Interviewer: What is the target, and where does the binder sit?

Designer: The target is a GIY-YIG nuclease family protein from Pseudomonadota. The binder, a nanobody, sits on a patch of helices and loops. Every structure and outcome we discuss is computed rather than measured.

Interviewer: Numbering runs sequentially along each chain, with no antibody scheme.

The target is: MAVGAKDVVPNSGKTAVYSSTAEAGTVQYVGITDNIEARSAAHLSQKGIEIDAIPGLQNISRSDARAVEQVLIEYNGLDKNGGSLINKINSISTANPIYAQSLSRGTALLKAIGYPGFK

The starting binder, our first working design, is: EVQLVESGGGVVQPGGSLRLSCAASGFLIGIGIMYWYRQAAGIERELIARITGPGNIKYVDSVKGRFTISRDNSENTMYLQMNSLRAEDTGLYYCAKPQYNGAYYDGSKIWGQGTLVTVSS

This is the structural model for those sequences.
Amino acid sequence: MAVGAKDVVPNSGKTAVYSSTAEAGTVQYVGITDNIEARSAAHLSQKGIEIDAIPGLQNISRSDARAVEQVLIEYNGLDKNGGSLINKINSISTANPIYAQSLSRGTALLKAIGYPGFK
Amino acid sequence: EVQLVESGGGVVQPGGSLRLSCAASGFLIGIGIMYWYRQAAGIERELIARITGPGNIKYVDSVKGRFTISRDNSENTMYLQMNSLRAEDTGLYYCAKPQYNGAYYDGSKIWGQGTLVTVSS
């Protein structure tokens, strides 16, 4: 019996986590959205980048999406911290009482979908 | 609680080698950006190397080709292999990670205590 087919959580949400990857495979932007088509058009026009929803991280809660977003921001690194991301702001503050729990949750979600580097 | 502890410093002759370790606790070292800095007496700390989660590495020109940053995620430890050491490499060596304070990035870092490297003939 497949757990997912019988035990689907009804309030998974409508938020997707997405990324943009440069030609060399380097992740250059991460974000979340409730409307991937609108966000894709905006990013193409404003920044000249193409985005894709991350498989397995669509239609999730906004809180889970923010948790994953923060982990990916830390994983790839903001430009000002010497990383590859053109993002200007992080998702979840380290001063937020749920920061550590959010990083743990986001890491678990990335492992569950087999995201590269998360086993 | 996040902690970083450096070790492996010592006294070495010019041309010699040392391997520094940065042991991390309270977080997983492989899922975030990490830095090596050094500080000679009387000057500000200088970034010398960094590694991102995916493993993208950058060095400052003065150490490129002589120093190698690496990590062992199973031991939760980052390393700096220093070869062909010179007198100007003398200083206190720190590992660091970014601290994400609030909604604004102020560039602050979580630091270790440092480990002393002395290169003298």

Is binding weaker or stronger with G32E, in the binder's CDR1 loop?

Designer: Weaker, by prediction. Gly32 only grazes the target's Glu74 and Tyr75. With glutamate, this design has no reliable pose, so there are no new contacts to explain the loss.

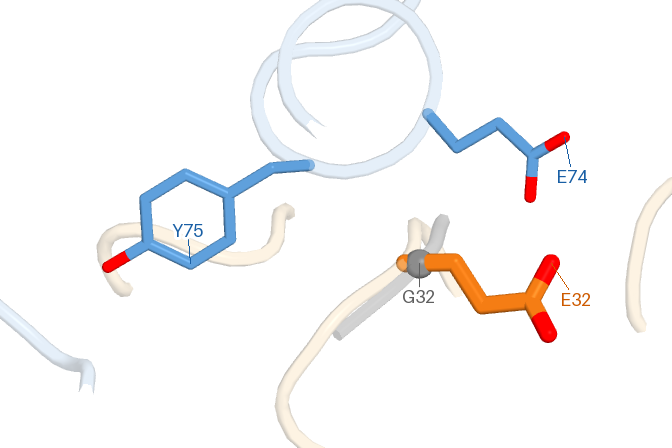
G32E beside target Glu74 and Tyr75, with the old side chain gray, the new one orange and target residues blue. Only one of the repeated predictions is pictured each time, with dashes for its possible hydrogen bonds; the description keeps to bonds found in a majority of the models.

Interviewer: A colleague thinks G53M, in CDR2, binds more poorly than the working design. Is that true?

Designer: Yes, far more poorly in the model. Gly53 shares a backbone hydrogen bond with the target's Tyr75, and the methionine variant cannot be placed with confidence. So close an approach may leave little room for a side chain.

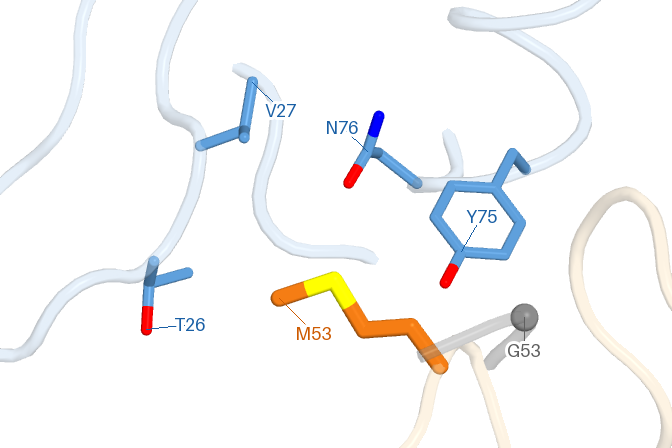
G53M with target Thr26, Val27, Tyr75 and Asn76.

Interviewer: How do G26W and I33Y, both in CDR1, affect the favourability of binding?

Designer: It is predicted to rise, and this becomes the working design. Gly26 has no steady contact, whereas Trp26 rests on the target's Ala100. Ile33 meets target Gly82, but Tyr33 spreads across Asn76, Gly77, Asn81, Gly82 and Gly83 and hydrogen-bonds to the Asn76 backbone. A glycine-rich loop exposes its backbone, which plausibly suits a flat ring with a polar tip.

Elsewhere a few contacts go, while binder Lys97 gains a salt bridge to target Glu74 and a hydrogen bond to Tyr99. Neither mutation can take the credit alone.

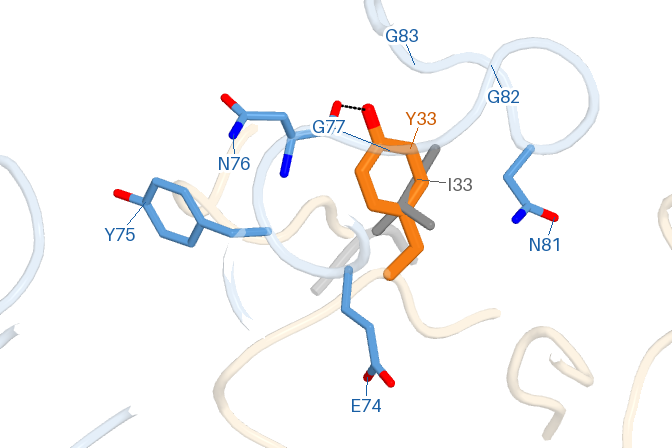
I33Y with target Asn76, Gly77, Asn81, Gly82 and Gly83.

Interviewer: Weaker or stronger with G53Y plus Y100K, in CDR3?

Designer: Much weaker, the model says, with no dependable pose. Gly53 now just brushes the target's Tyr75. The binder's Tyr100 lies against target Glu74, Leu78, Asn90 and Thr94, and its backbone hydrogen-bonds to Ser93 and Thr94. Losing that ring, crowding position 53, or both could be responsible.

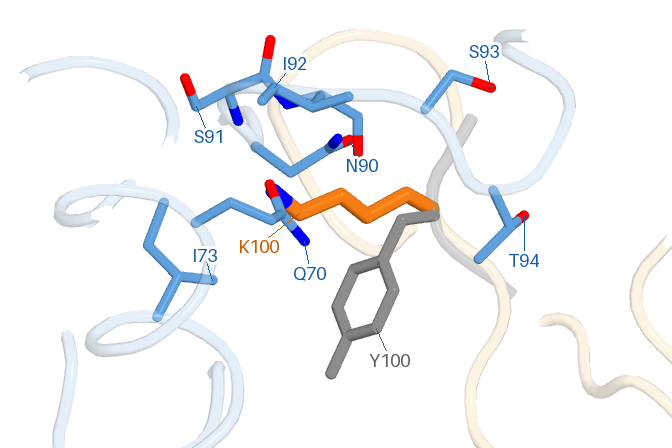
Y100K laid onto the earlier design's pose, with target Asn90, Ser93 and Thr94.

Interviewer: My colleague expects poorer binding from L28D, in CDR1. Do you agree?

Designer: Yes, predicted binding falls. Leu28 lightly touches Leu103, Ser104 and Thr107 on a target helix, and aspartate keeps no steady contact. A short, charged side chain probably suits that partly hydrophobic surface less well.

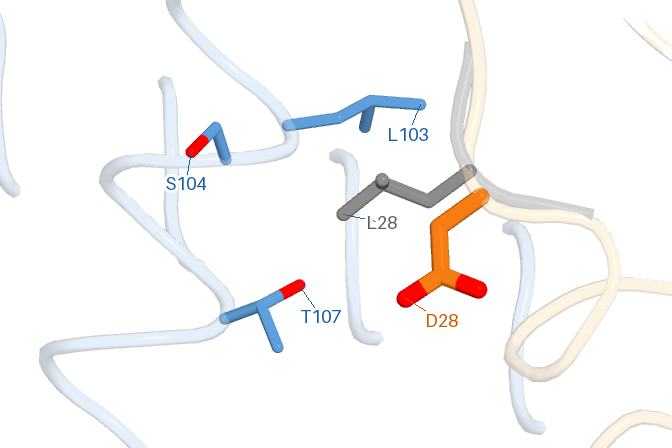
L28D with target Leu103, Ser104 and Thr107.

Interviewer: What do G53L, K97H and Y100N together do to favourability?

Designer: It drops sharply in the prediction, and no trustworthy pose emerges. Histidine is shorter than Lys97 and mostly neutral, so it is unlikely to keep the salt bridge to target Glu74. Asparagine lacks Tyr100's broad ring, and leucine adds bulk near target Tyr75. Their effects cannot be separated.

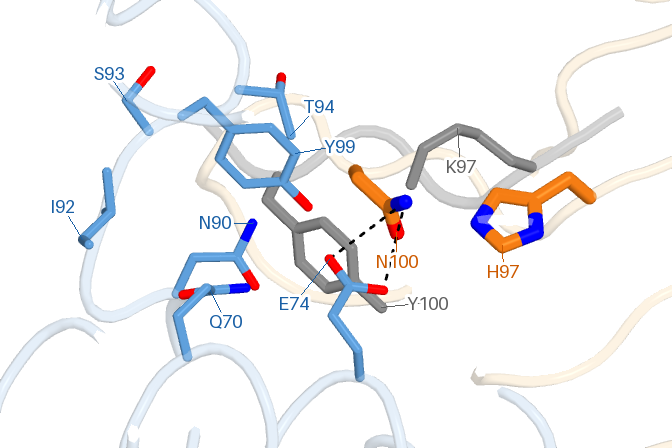
Y100N and K97H with target Glu74, Asn90, Thr94 and Tyr99.

Interviewer: Is the binder with G32N and Y33F weaker or stronger?

Designer: Weaker, as modelled. Asn32 only skims the target's Glu74. Phe33 still covers much of the glycine-rich loop and gains a backbone hydrogen bond with Glu74, but loses tyrosine's contacts with target Asn76. Binder Trp26 also leaves target Ala100. The missing hydroxyl may matter, though this pair does not isolate it.

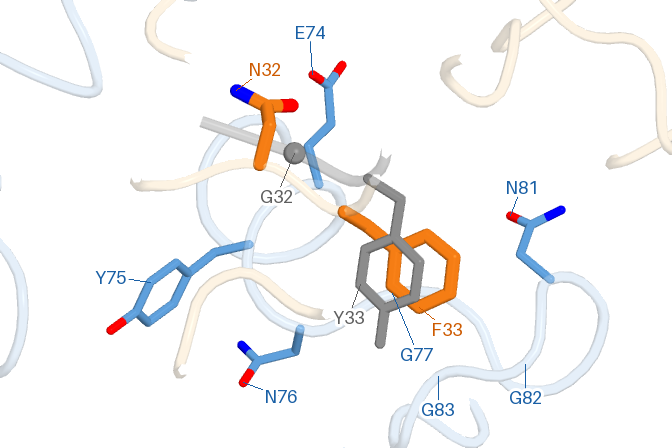
Y33F and G32N with target Glu74, Asn76, Gly77 and Asn81.

Interviewer: Does Y35G, in CDR1, bind more poorly, as my colleague supposes?

Designer: Yes, according to the prediction. Tyr35 hydrogen-bonds to the backbone of target Asn81, which glycine cannot reach. Binder Tyr33 also loses its bond to target Asn76, and new contacts from binder Phe27 and Ile31 apparently do not compensate.

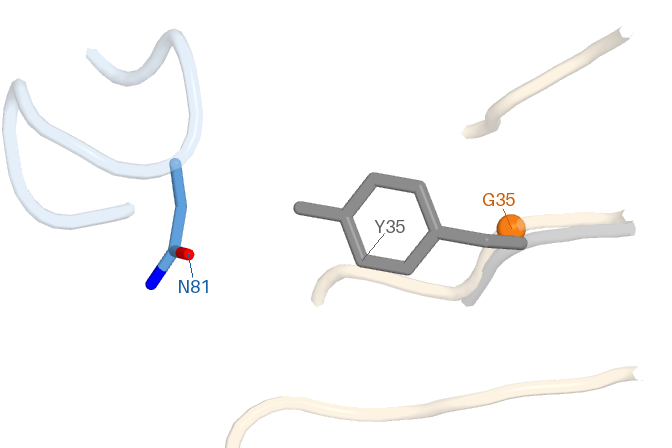
Y35G with target Asn81.

Interviewer: How does favourability respond to I31L, in the same loop?

Designer: The computed fall is large. Ile31 sits against the target's Val71, and the leucine variant has no convincing pose. The two side chains differ only in branching, so shape may matter here, but the contacts do not explain so large an effect.

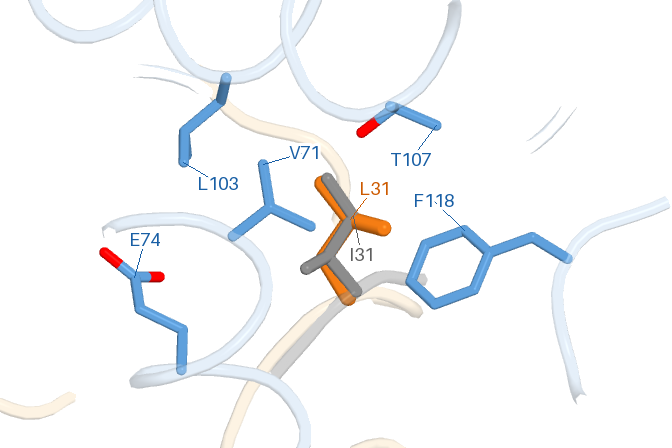
I31L with target Val71, Leu103, Thr107 and Phe118.

Interviewer: Weaker or stronger with Y100G, N101D and Y105D, all in CDR3?

Designer: Far weaker in the model, with no settled pose. Asn101 has only glancing contacts, but Tyr105 lies on target Leu78, Lys80 and Asn81, and hydrogen-bonds to Asn81. Removing its ring and Tyr100's while adding acids probably uncovers the hydrophobic Leu78.

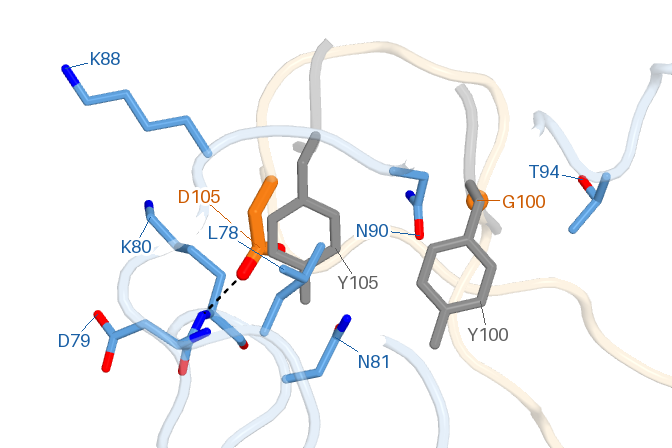
Y100G and Y105D with target Leu78, Lys80, Asn81 and Asn90.

Interviewer: For P54F with P98I, my colleague guesses poorer binding. Your opinion?

Designer: Much poorer binding is predicted, and the pose is uncertain. Pro54 in CDR2 rests on target Tyr75, and Pro98 in CDR3 on target Asn81. Prolines restrict the backbone, so either replacement might disturb a loop's shape as well as its fit.

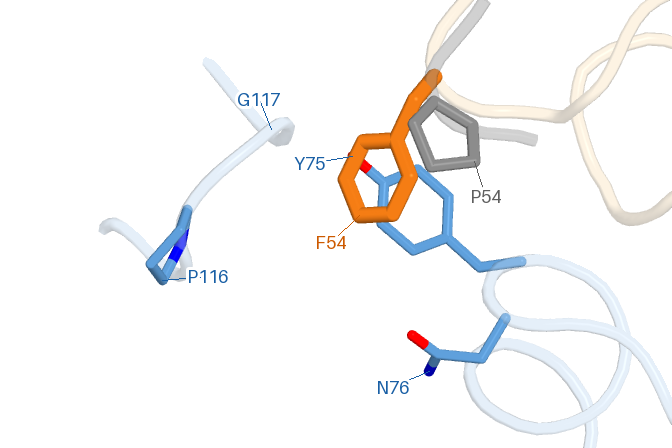
P54F laid onto the earlier design's pose, with target Tyr75, Asn76, Pro116 and Gly117.

Interviewer: How is favourability affected by Y104N, in CDR3?

Designer: It goes up in the prediction, so Y104N joins the working design. Neither side chain contacts the target steadily. Binder Val2 gains packing against target Thr94 while binder Tyr100 loses it, which does not obviously explain the gain.

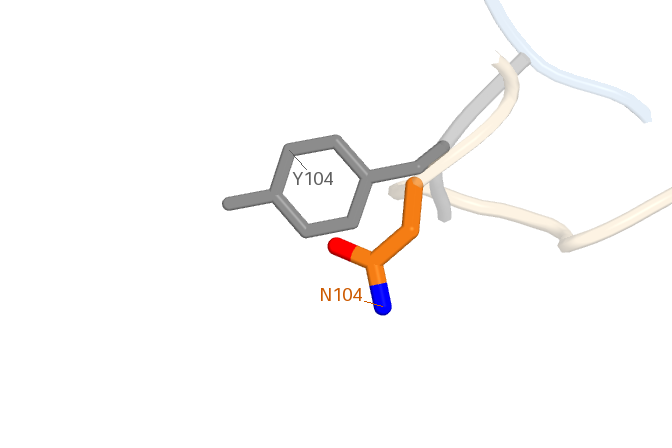
Y104N, with no target residue close enough to be drawn.

Interviewer: Weaker or stronger with G32E and Y100R?

Designer: Far weaker, by computation, with no reliable placement. Glutamate adds charge near target Glu74, and arginine replaces the ring lying on Glu74, Leu78 and Asn90. A flexible, charged chain may fill that space poorly, though both mutations could contribute.

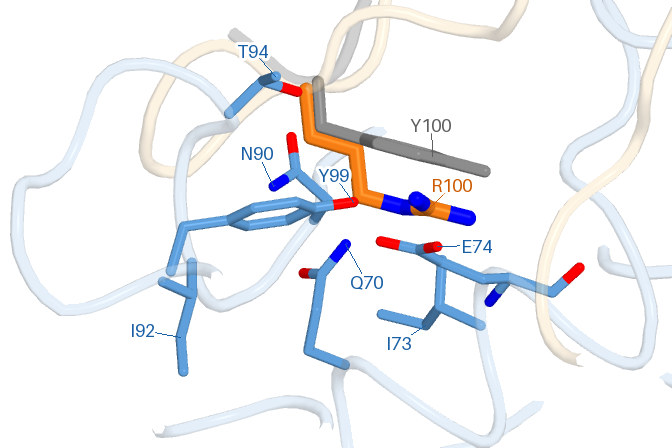
Y100R laid onto the earlier design's pose, with target Glu74, Asn90 and Thr94.

Interviewer: Is my colleague right to expect poorer binding from Y100H with G102S?

Designer: Yes, the predicted loss is large, and no pose is secure. Histidine offers a smaller, more polar ring than Tyr100. Gly102, also in CDR3, hydrogen-bonds through its backbone to target Asn90, and serine might disfavour the shape that allows this.

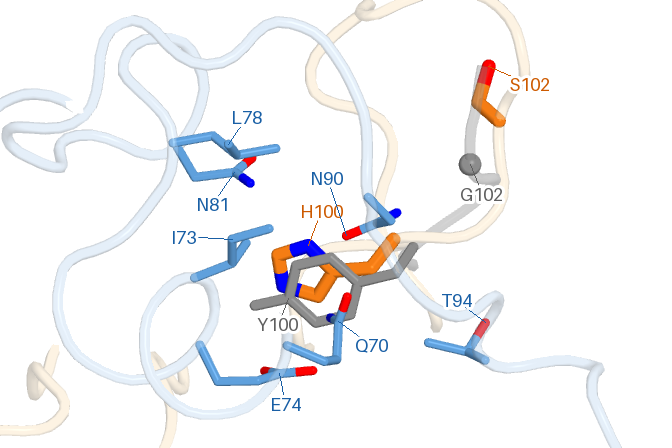
Y100H and G102S with target Glu74, Leu78, Asn90 and Thr94.

Interviewer: What does G32E alone do to favourability in the present working design?

Designer: It is about unchanged in the model, so the working design stays. Where glycine grazes target Glu74, Glu32 presses against it, bringing like charges together. Binder Lys97 loses its salt bridge, while binder Ile31 trades target Thr107 for Val71, Phe118 and a backbone bond with Tyr75. These may cancel out. Since G32E hurts the starting design, its effect seems to depend on the surrounding sequence.

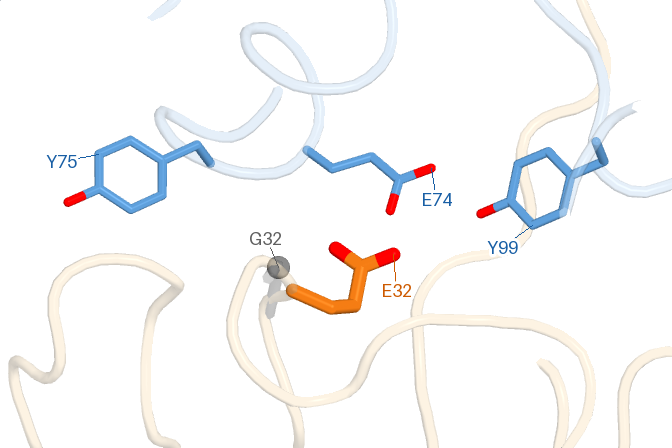
G32E with target Glu74, Tyr75 and Tyr99.

Interviewer: Weaker or stronger with P54R, Y100L and Y105D?

Designer: Much weaker, as predicted from the sequence, with no credible pose. The design replaces the proline on target Tyr75 and both tyrosines on target Leu78, including Tyr105 with its hydrogen bonds to Lys80 and Asn81. No single mutation can be blamed.

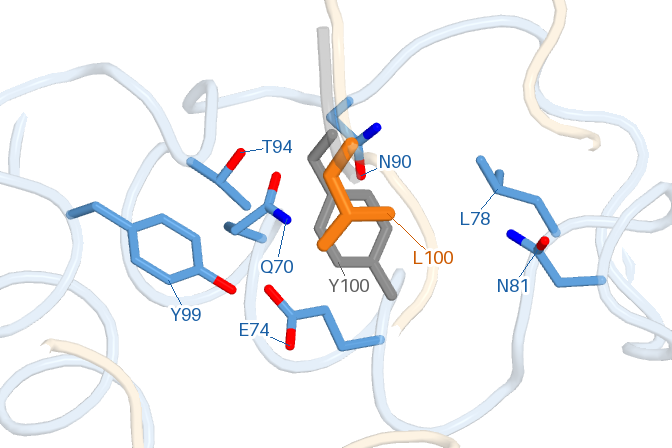
Y100L with target Glu74, Leu78, Asn90 and Thr94.

Interviewer: My colleague suspects that G53T with G102Y binds more poorly. Does it?

Designer: Yes, far more poorly in the prediction. Thr53 settles against target Tyr75, but binder Pro54 loses its contact there. Tyr102 exchanges glycine's bond to target Asn90 for packing on Ser93 and a hydrogen bond to Asn96. New contacts need not mean improvement, and these changes do not explain the size of the loss.

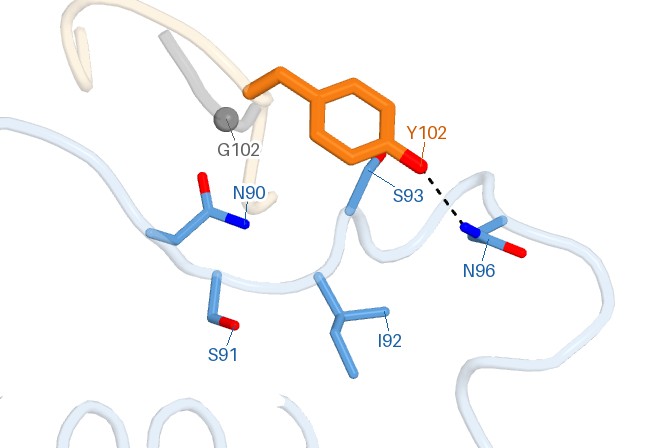
G102Y with target Asn90, Ser93 and Asn96.

Interviewer: How do G32E, K58N and Y105M affect favourability?

Designer: Predicted favourability rises, and all three are kept. Tyr105 lies on target Leu78, Lys80 and Asn81, whereas Met105 meets Leu78, Ile89 and Asn90. Its flexible, nonpolar chain plausibly suits the leucine and isoleucine. Position 58, in CDR2, has no steady contact before or after. Glu32 again presses on target Glu74, and binder Lys97 again loses its salt bridge. G32E alone changes little, which points toward the other mutations or the combination.

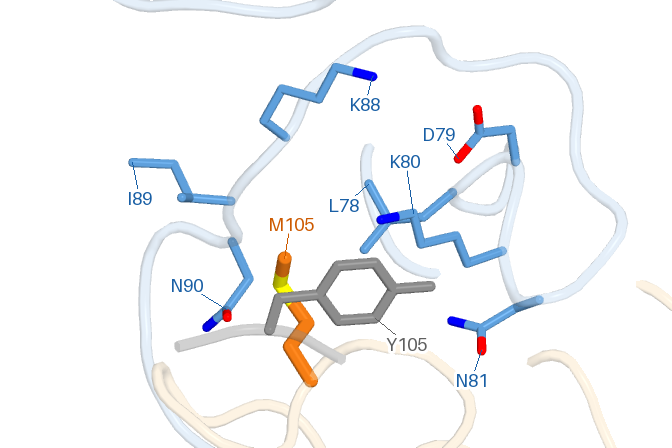
Y105M with target Leu78, Lys80, Asn81, Ile89 and Asn90.

Interviewer: Which design is best overall?

Designer: That one, carrying G26W, G32E, I33Y, K58N, Y104N and Y105M. It is predicted to bind far better than the start, with a confidently modelled interface.

Its sequence is: EVQLVESGGGVVQPGGSLRLSCAASWFLIGIEYMYWYRQAAGIERELIARITGPGNINYVDSVKGRFTISRDNSENTMYLQMNSLRAEDTGLYYCAKPQYNGANMDGSKIWGQGTLVTVSS

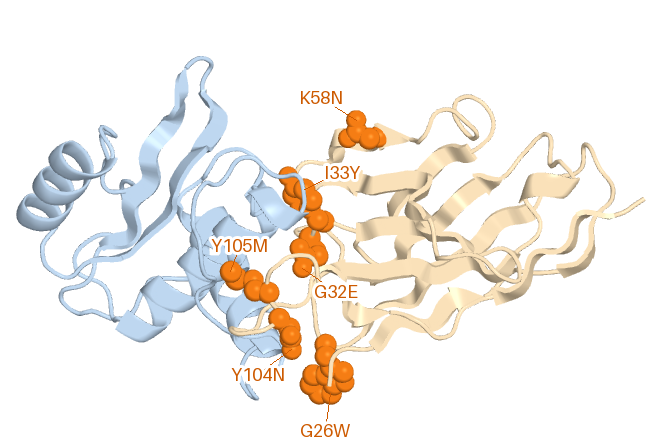
The final complex, with the target pale blue, the binder pale orange and side chains that differ from the start as orange spheres.

Interviewer: So what does this target want from a binder?

Designer: The predictions favour an interface carried by CDR1 and CDR3. In CDR1, Tyr33 and Tyr35 offer hydrogen bonds to the target's backbone at Asn76 and Asn81, while the binder's hydrophobic Trp26, Leu28 and Ile31 meet the helices. In CDR3, they favour tyrosine at 100, lying across target Glu74, Leu78 and Asn90 with its backbone bonded to Thr94. Every design replacing it fares far worse, though each has other mutations too. The best design also has methionine at 105 against target Leu78 and Ile89, lysine at 97 bonded to target Tyr99, and asparagine at 104, whose benefit is unexplained.

The predictions argue for keeping the binder's Gly53 and, less directly, Gly102, Pro54 and Pro98. They disfavour aspartate at 28, leucine at 31, glycine at 35 and, in the combinations tried, aspartate at 105. Glutamate at 32 is tolerated only in some designs, with no sign that it helps on its own.